# Side chains at the interface of a nanobody and a possible uridine kinase

The target is a possible uridine kinase: MDLGLILKWTEEKRKEQSLLIIGIDGCGGAGKSTLANKIKSNFSTVTIVHMDDFYLPSAKIVNENPTNKSIGADFDWKRLLKEVLNPISNGLEGRYKRYDWEKDSLVGSHIVPAGGIVIIEGVYATRQELARMYDLKIWVNCPRETRIKRGIARDGEAARDMWENNWMVAEDMYVESHKPHEFADFIIDGTNNEITNK

The starting binder is a nanobody, numbered sequentially like the target: QVQLVESGGGLVQAGGSLRLSCAASGFSVDDYSMAWFRRAPGKEREFVAAISAYKRRIFYTDSVKGRFTISRDHAKNTVSLQMNSLRPEDTAVYYCAAEEWTSDEDEVTYYWGQGTRVTVSA

The two are predicted to dock like this:
Amino acid sequence: MDLGLILKWTEEKRKEQSLLIIGIDGCGGAGKSTLANKIKSNFSTVTIVHMDDFYLPSAKIVNENPTNKSIGADFDWKRLLKEVLNPISNGLEGRYKRYDWEKDSLVGSHIVPAGGIVIIEGVYATRQELARMYDLKIWVNCPRETRIKRGIARDGEAARDMWENNWMVAEDMYVESHKPHEFADFIIDGTNNEITNK
Amino acid sequence: QVQLVESGGGLVQAGGSLRLSCAASGFSVDDYSMAWFRRAPGKEREFVAAISAYKRRIFYTDSVKGRFTISRDHAKNTVSLQMNSLRPEDTAVYYCAAEEWTSDEDEVTYYWGQGTRVTVSA
Repeated sequence: MDLGLILKWTEEKRKEQSLLIIGIDGCGGAGKSTLANKIKSNFSTVTIVHMDDFYLPSAKIVNENPTNKSIGADFDWKRLLKEVLNPISNGLEGRYKRYDWEKDSLVGSHIVPAGGIVIIEGVYATRQELARMYDLKIWVNCPRETRIKRGIARDGEAARDMWENNWMVAEDMYVESHKPHEFADFIIDGTNNEITNK
Repeated sequence: QVQLVESGGGLVQAGGSLRLSCAASGFSVDDYSMAWFRRAPGKEREFVAAISAYKRRIFYTDSVKGRFTISRDHAKNTVSLQMNSLRPEDTAVYYCAAEEWTSDEDEVTYYWGQGTRVTVSA
């Protein structure tokens, strides 16, 4: 695991810049949140923005097979760009609402400072259209079997069809099309996260 | 001792509404994935709705999307199913379930309630 190298790079780079934008990408269940929190615990002034907060409400989801949809269609990457990445890169604070999975709607008002370390964490975070916005791009790698086990442990057995036949299919298309692992600055092995250590 | 007790079933006309409630004891509904299943006469028990412990993600079977809403109440330690725009095909015994994942056997164990009957007349 290259965590030490990431922390060293971050420490040196923040001496040069008032804002660092880090993308942590990987398929669902890969261990991205664990990595994001480890980075946050080592620095002051860290804001984490989750891709899950940019999921579309069900009324806006195109009800088609993921193979017939655009890459990452169910995640509003354009809203992330407009409300977070563009403002902070121009010295303005970002402001966005989070998708609330229980209410199935956008709620709240959340501020992202145009300073410190801003981590964008989640699948599709470093998609080709957004790649230029990041100072550092990290891909978290993890075998499919481990990812589905983690997903079901977290979301319950009822989620299995959505994971296997929707989300993971869409993620495979993303990896094949955008090749985010090939454009990442670091690849981290996410396999060592234990599902049962709650 | 884990226990789930459903209530709120009854007879309702098509187009009507009912709210089912599931009171849990022996655990917190916030710590478990909670689900509703139903068994129609002569059919197997089928999944209806679930709310996960993690991030409170919600899942519905297709036939109830937009009509049914699952929710939970931490203070009362209950899970509810609001059923609107009821149809005769929603007639079933509805069961509350708590999902427990055991790492030792890498399998899912369900704790089931006794069920509450819902009858939707045409």

All structures and binding effects here are computed predictions, not experimental measurements.

## CDR2 opposite target E102, R154 and D155

The first candidate combines S52H and R56E in the binder's CDR2, and it is computed to be unfavorable. In the starting design, S52 rests against target D155 and R56 against target E102. The variant cannot be placed reliably on the target, so its contacts are unknown. Histidine may be too large for the serine's space, and glutamate may be repelled by E102, but the pair does not separate these effects. The starting design remains the running best.

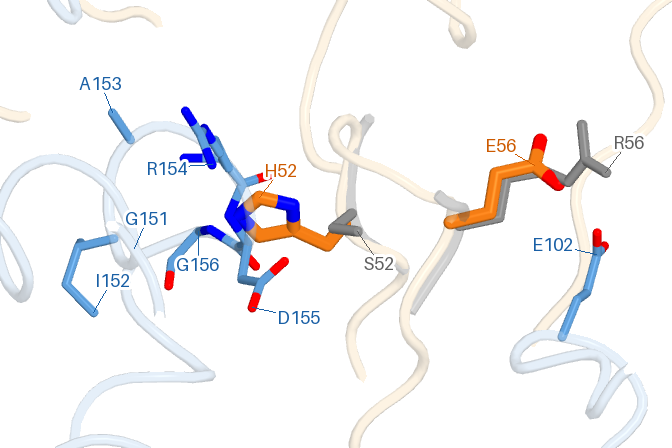
S52H and R56E overlaid on the earlier pose near target E102, R154 and D155, with old side chains in gray, new ones in orange and target residues in blue. Here and below, any dashes link polar atoms that lie close in one sampled model; the text goes by what most predictions agree on, which may be fewer bonds.

Pairing S52H with R56M also gives a predicted loss. Again, no dependable pose emerges. Methionine is uncharged, so repulsion from target E102 cannot explain both results. The shared histidine beside target D155 is a reasonable suspect, although both candidates also remove the arginine. Neither pair is kept.

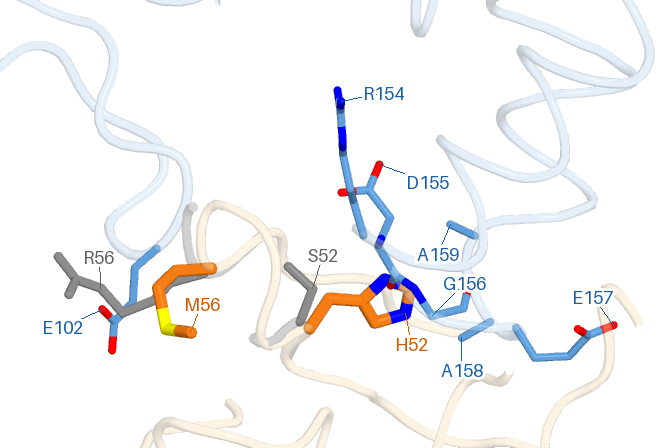
S52H and R56M overlaid on the earlier pose, with target E102 and the stretch from R154 to A159.

Y54E, also in CDR2, leaves predicted binding about the same. The tyrosine lies against target R154, and their backbones share a hydrogen bond. Glutamate keeps the contact without that bond, and it forms no salt bridge despite its complementary charge. Nearby, binder K55 gains contact with R154 and binder R57 with target W167, which may compensate. The running best keeps Y54.

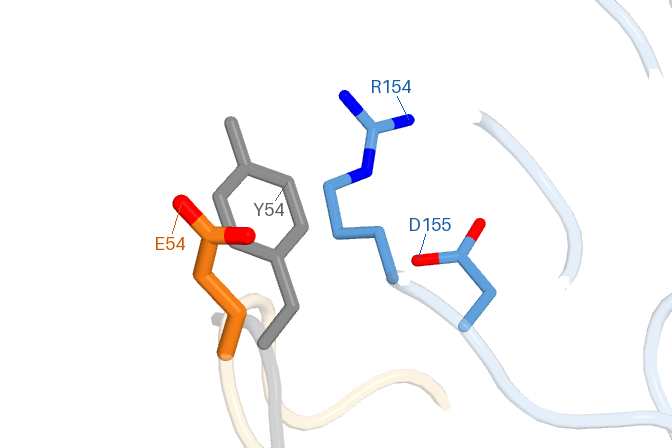
Y54E beside target R154 and D155.

## CDR1 and CDR2 along the target backbone

The CDR1 substitution S33H produces a large predicted gain. Serine only grazes target R154, D155 and G156, where a helix gives way to a loop. Histidine settles against these residues and hydrogen-bonds to the backbone of A153, R154 and G156. Helix ends often expose carbonyl groups that lack partners, and the imidazole ring probably reaches groups that the short serine cannot. A close approach between the negative charges of binder E99 and target E157 also disappears. This candidate becomes the running best.

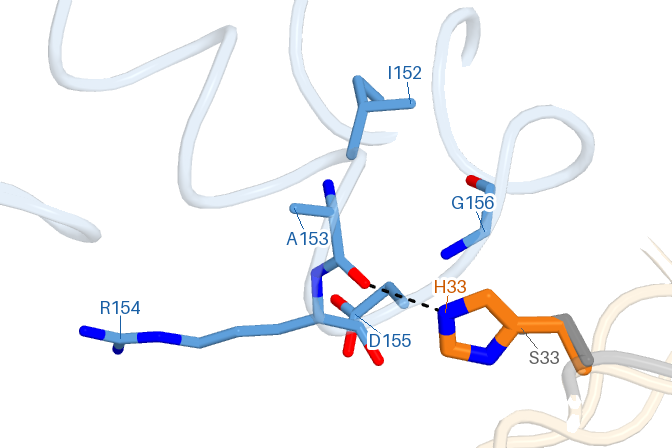
S33H with the target segment from I152 to G156.

With I58V in CDR2, the prediction is essentially unchanged. Isoleucine leans on target E102, whereas valine, one carbon smaller, only brushes target W101 and E102. Meanwhile, binder framework residue R72 gains a hydrogen bond to E102 involving the backbone. Either the lost packing matters little or the new bond offsets it. The substitution is not carried forward.

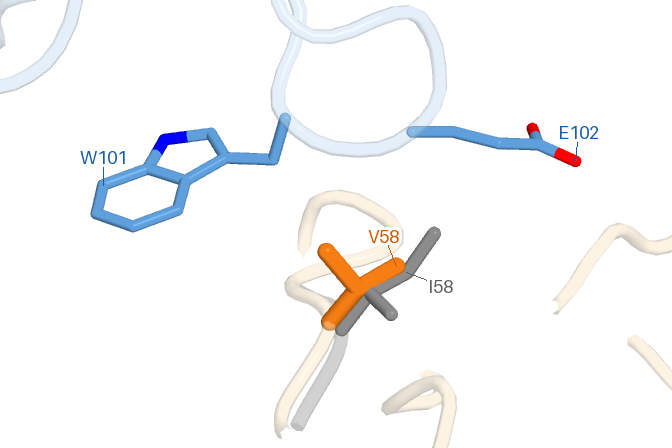
I58V next to target W101 and E102.

H33Y is computed to be strongly unfavorable. It removes the histidine that bonds to the target backbone at A153, R154 and G156, and the variant has no reliable bound arrangement. Tyrosine is also aromatic and polar, but it is longer and carries its hydroxyl at the far end of the ring. The site appears to depend on the size of the ring and the placement of its polar atoms. H33 stays.

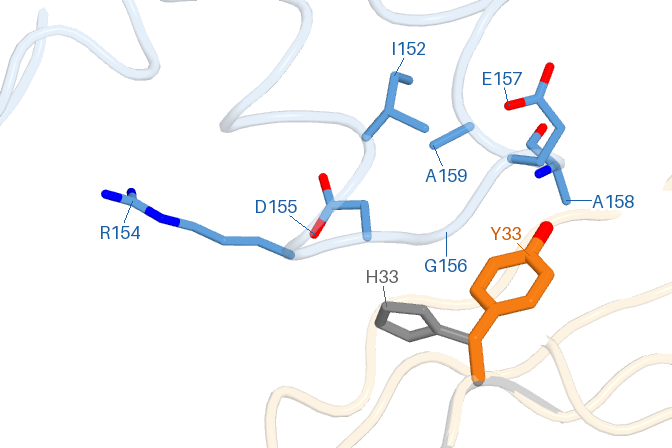
H33Y superimposed on the earlier pose, near target R154, D155, G156 and E157.

The next candidate makes adjacent CDR2 substitutions, R56G and R57M, for a predicted gain. R56 has a salt bridge and a backbone hydrogen bond with target E102, while glycine hardly contacts that loop. R57 forms salt bridges with target D52 and D155; methionine gives these up but still lies against target W101 and D155. Binder R72 now meets E102 and supplies a salt bridge of its own. Elsewhere, binder F59 loses contact with target D155, and binder W101 with target I152.

Giving up salt bridges can therefore accompany a better prediction. Glycine may make room for R72, and methionine may preserve packing without the cost of stripping water from a charge. Neither can be credited alone, and both enter the running best.

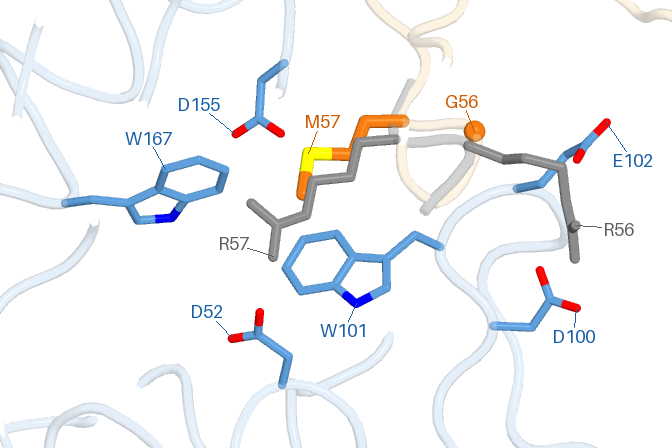
R56G and R57M among target D52, W101, E102, D155 and W167.

A large predicted loss follows from H33W together with Y54W. Before the change, H33 bonds to the target backbone, while Y54 only skims target R154 and D155. Afterward, the binder has no trustworthy placement. An oversized ring at position 33 would agree with the H33Y result, although the second tryptophan may contribute. The running best is unchanged.

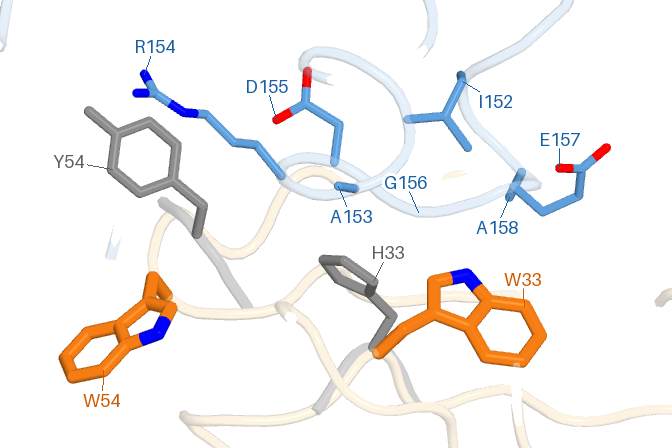
H33W and Y54W overlaid on the earlier pose along target I152 to A158.

I58K is computed to be favorable. Like isoleucine, lysine rests against target E102, and it adds a hydrogen bond to that residue's backbone. Its long hydrocarbon stem can preserve the packing that valine loses, while its amino group offers a polar contact. A positive charge may also suit this acidic neighbor, though no salt bridge appears. K58 joins the running best.

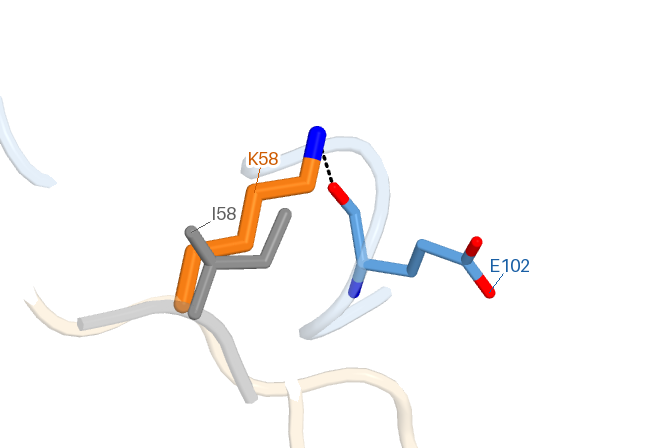
I58K beside target E102.

## Around target D52, W101 and D155

S52I brings a large predicted loss. Both the old and new side chains contact target D155, but with isoleucine, binder H33 loses its hydrogen bond to target A153 and binder M57 comes away from D155. New contacts from binder Y54 to target R154 and from binder F59 to target M162 evidently do not make up the difference. The bulky, branched side chain probably displaces its neighbors, which would also fit the S52H candidates. Serine is retained.

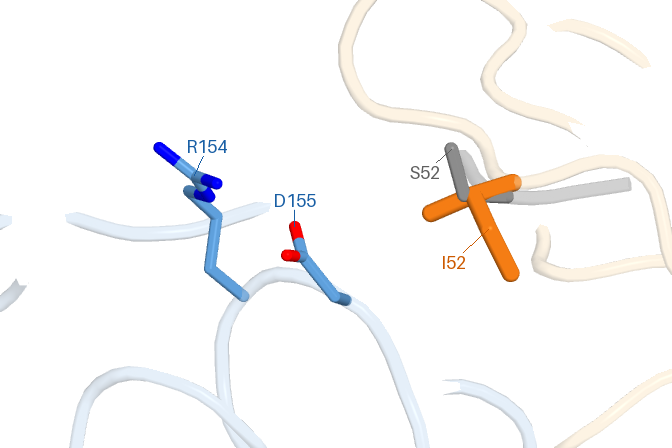
S52I with target R154 and D155.

Combining S52A with M57R makes little difference to predicted binding. Alanine keeps the serine's contact with target D155. The restored arginine recovers salt bridges to target D52 and D155, but it also approaches the positive target R154. Binder F59 gains packing, while the salt bridges from binder K55 to target D52 and from binder D106 to target K149 disappear. These changes may roughly cancel, and the pair is not adopted.

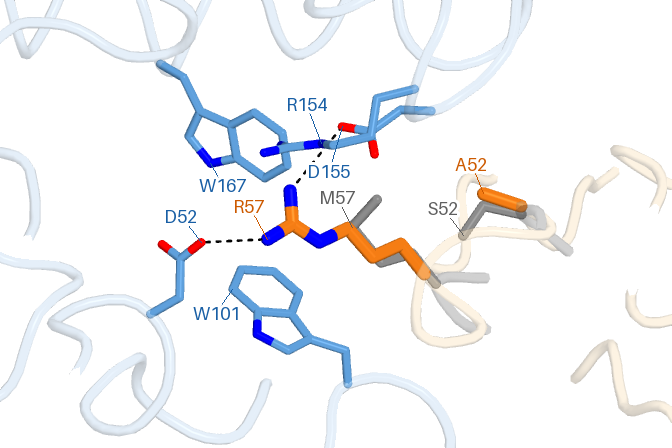
S52A and M57R surrounded by target D52, W101, R154, D155 and W167.

K55Y in CDR2 and Y110N in CDR3 are together computed to be neutral. Tyrosine at position 55 replaces the salt bridge to target D52 with a hydrogen bond and lies against target D52, W101 and R154. The backbone bond to target E102 persists. At position 110, a marginal contact with target E157 fades. Added packing plausibly substitutes for the charge pair, but the running best keeps K55 and Y110.

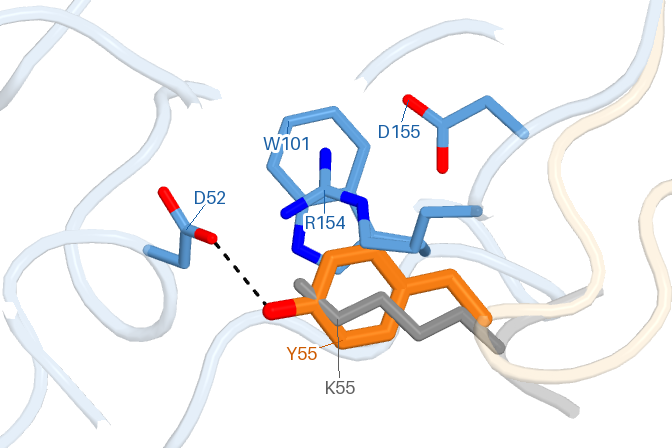
K55Y near target D52, W101, R154 and D155.

The candidate carrying S52A and A53S shows no appreciable predicted change. Alanine again sits against target D155, and position 53 remains at the fringe of target R154 with either side chain. Binder Y54 gains contact with R154 as binder M57 loses contact with D155. Set beside S52I, this suggests that small size matters more at position 52 than the hydroxyl does. Neither substitution is kept.

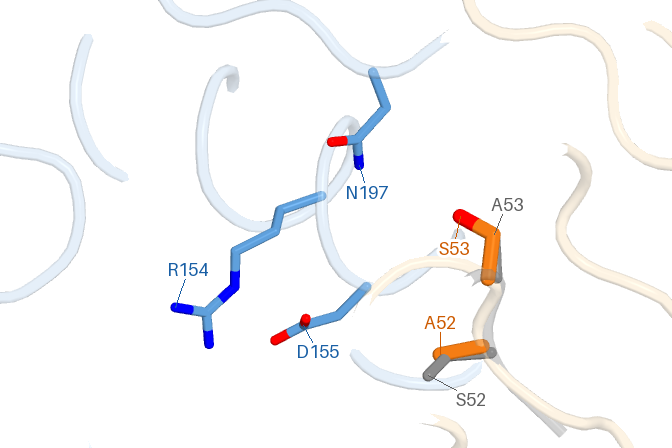
S52A and A53S with target R154 and D155.

When S52A is paired with the CDR3 substitution W101Q, predicted binding again holds level. The binder's W101 rests on target A153, which glutamine scarcely reaches. Alanine maintains contact with target D155, although binder M57 loses it, and binder H33 loses its bond to the backbone of target R154. The contacts do not explain why these losses cost so little. The running best stays as it is.

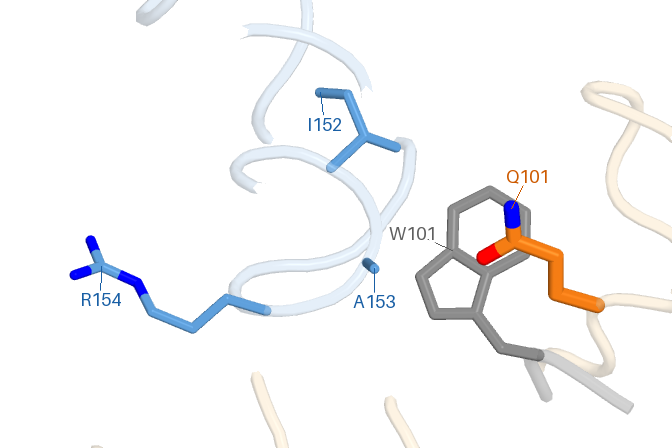
Binder W101Q opposite target I152, A153 and R154.

M57D is computed to be highly unfavorable. Methionine lies against target W101 and D155, whereas the aspartate variant yields no credible pose. Arginine at this position can reach both target D52 and D155, so aspartate probably brings a negative charge into an already acidic patch. It also lacks the long aliphatic portion that methionine and arginine can lay against the target's tryptophan. M57 remains.

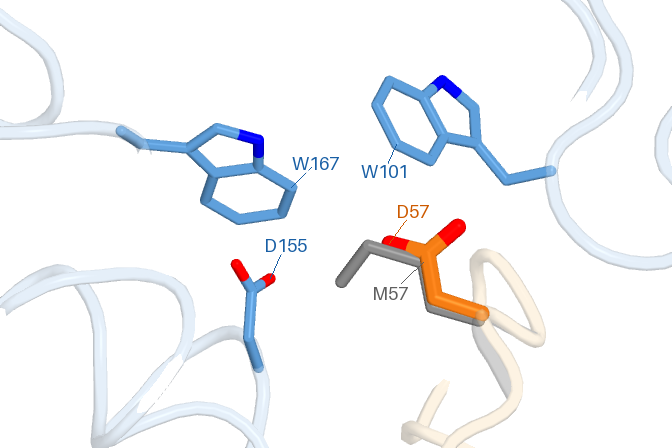
M57D superimposed on the earlier pose, with target W101, D155 and W167.

## CDR3 opposite target E157

E99N results in a predicted loss. The binder's glutamate fits against target G156 and E157 and hydrogen-bonds to the E157 backbone. The shorter asparagine makes no lasting contact with the target. The salt bridge from binder D106 to target K149 also goes, although binder W101 gains contact with target R154. Two neighboring glutamates might look like a poor match, but here reaching the backbone seems to outweigh any repulsion. E99 is retained.

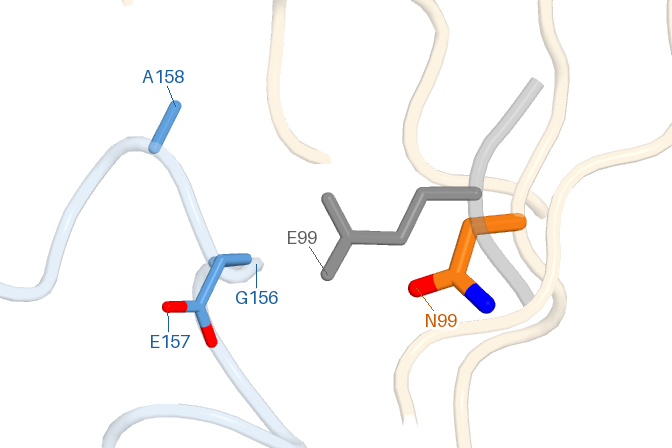
E99N beside target G156, E157 and A158.

V108P is computed to be favorable. Valine and proline both make only glancing contact with target E157, so direct contacts do not explain the result. Binder W101 now rests against E157, while binder K58 loses its hydrogen bond to target E102. Proline restricts backbone motion and may hold CDR3 in a more suitable shape, though that is an inference. The candidate becomes the running best.

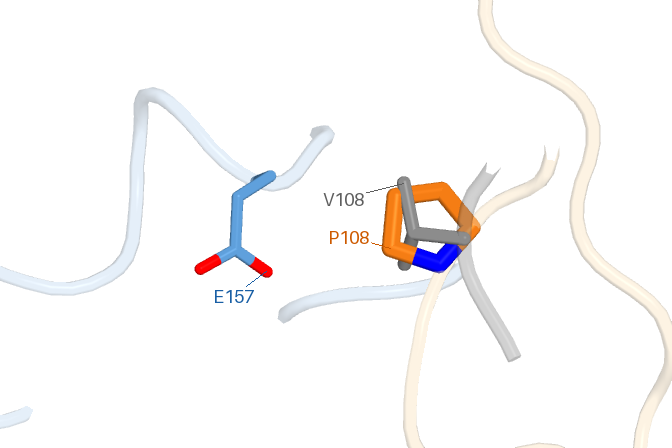
V108P next to target E157.

## The interface as a whole

The best design overall carries S33H, R56G, R57M, I58K and V108P: QVQLVESGGGLVQAGGSLRLSCAASGFSVDDYHMAWFRRAPGKEREFVAAISAYKGMKFYTDSVKGRFTISRDHAKNTVSLQMNSLRPEDTAVYYCAAEEWTSDEDEPTYYWGQGTRVTVSA

It shows a large predicted gain over the starting design, and its interface is modelled with confidence.

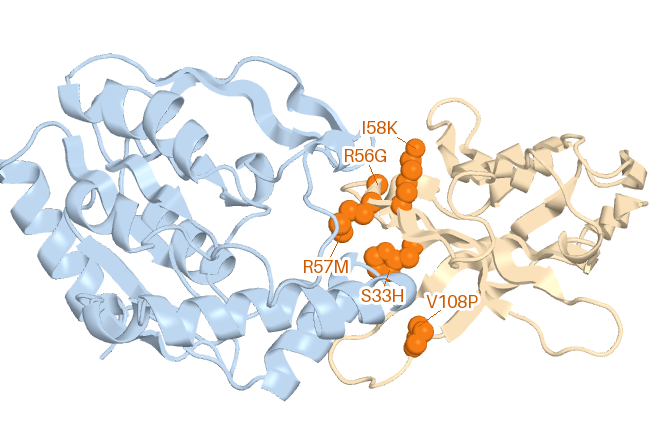
The whole final complex, with the target in pale blue, the binder in pale orange and side chains that differ from the start as orange spheres.

The predictions favor a binder that engages the target backbone from A153 to E157. Histidine at binder position 33 is the clearest preference, and glutamate at 99 extends the hydrogen bonding to E157. Position 52 works best with a small side chain, serine or alanine, against target D155. Position 57 suits a long one, methionine or arginine, beside target W101.

Around this center, binder K55, R72 and D106 form modelled salt bridges with target D52, E102 and K149, respectively, while binder F47, F59 and W101 lie along the helical residues on either side of target G156. Glycine at 56 is favored in combination with M57. Lysine at 58 and proline at 108 each bring a predicted gain, although neither makes a prominent contact in the final complex.

The predictions argue against larger aromatic rings at binder position 33, bulk at 52, a short acidic residue at 57 and shortening E99 to asparagine. On this surface, they favor side chains that fit the space and reach the target backbone, and an added salt bridge does not by itself ensure a predicted gain.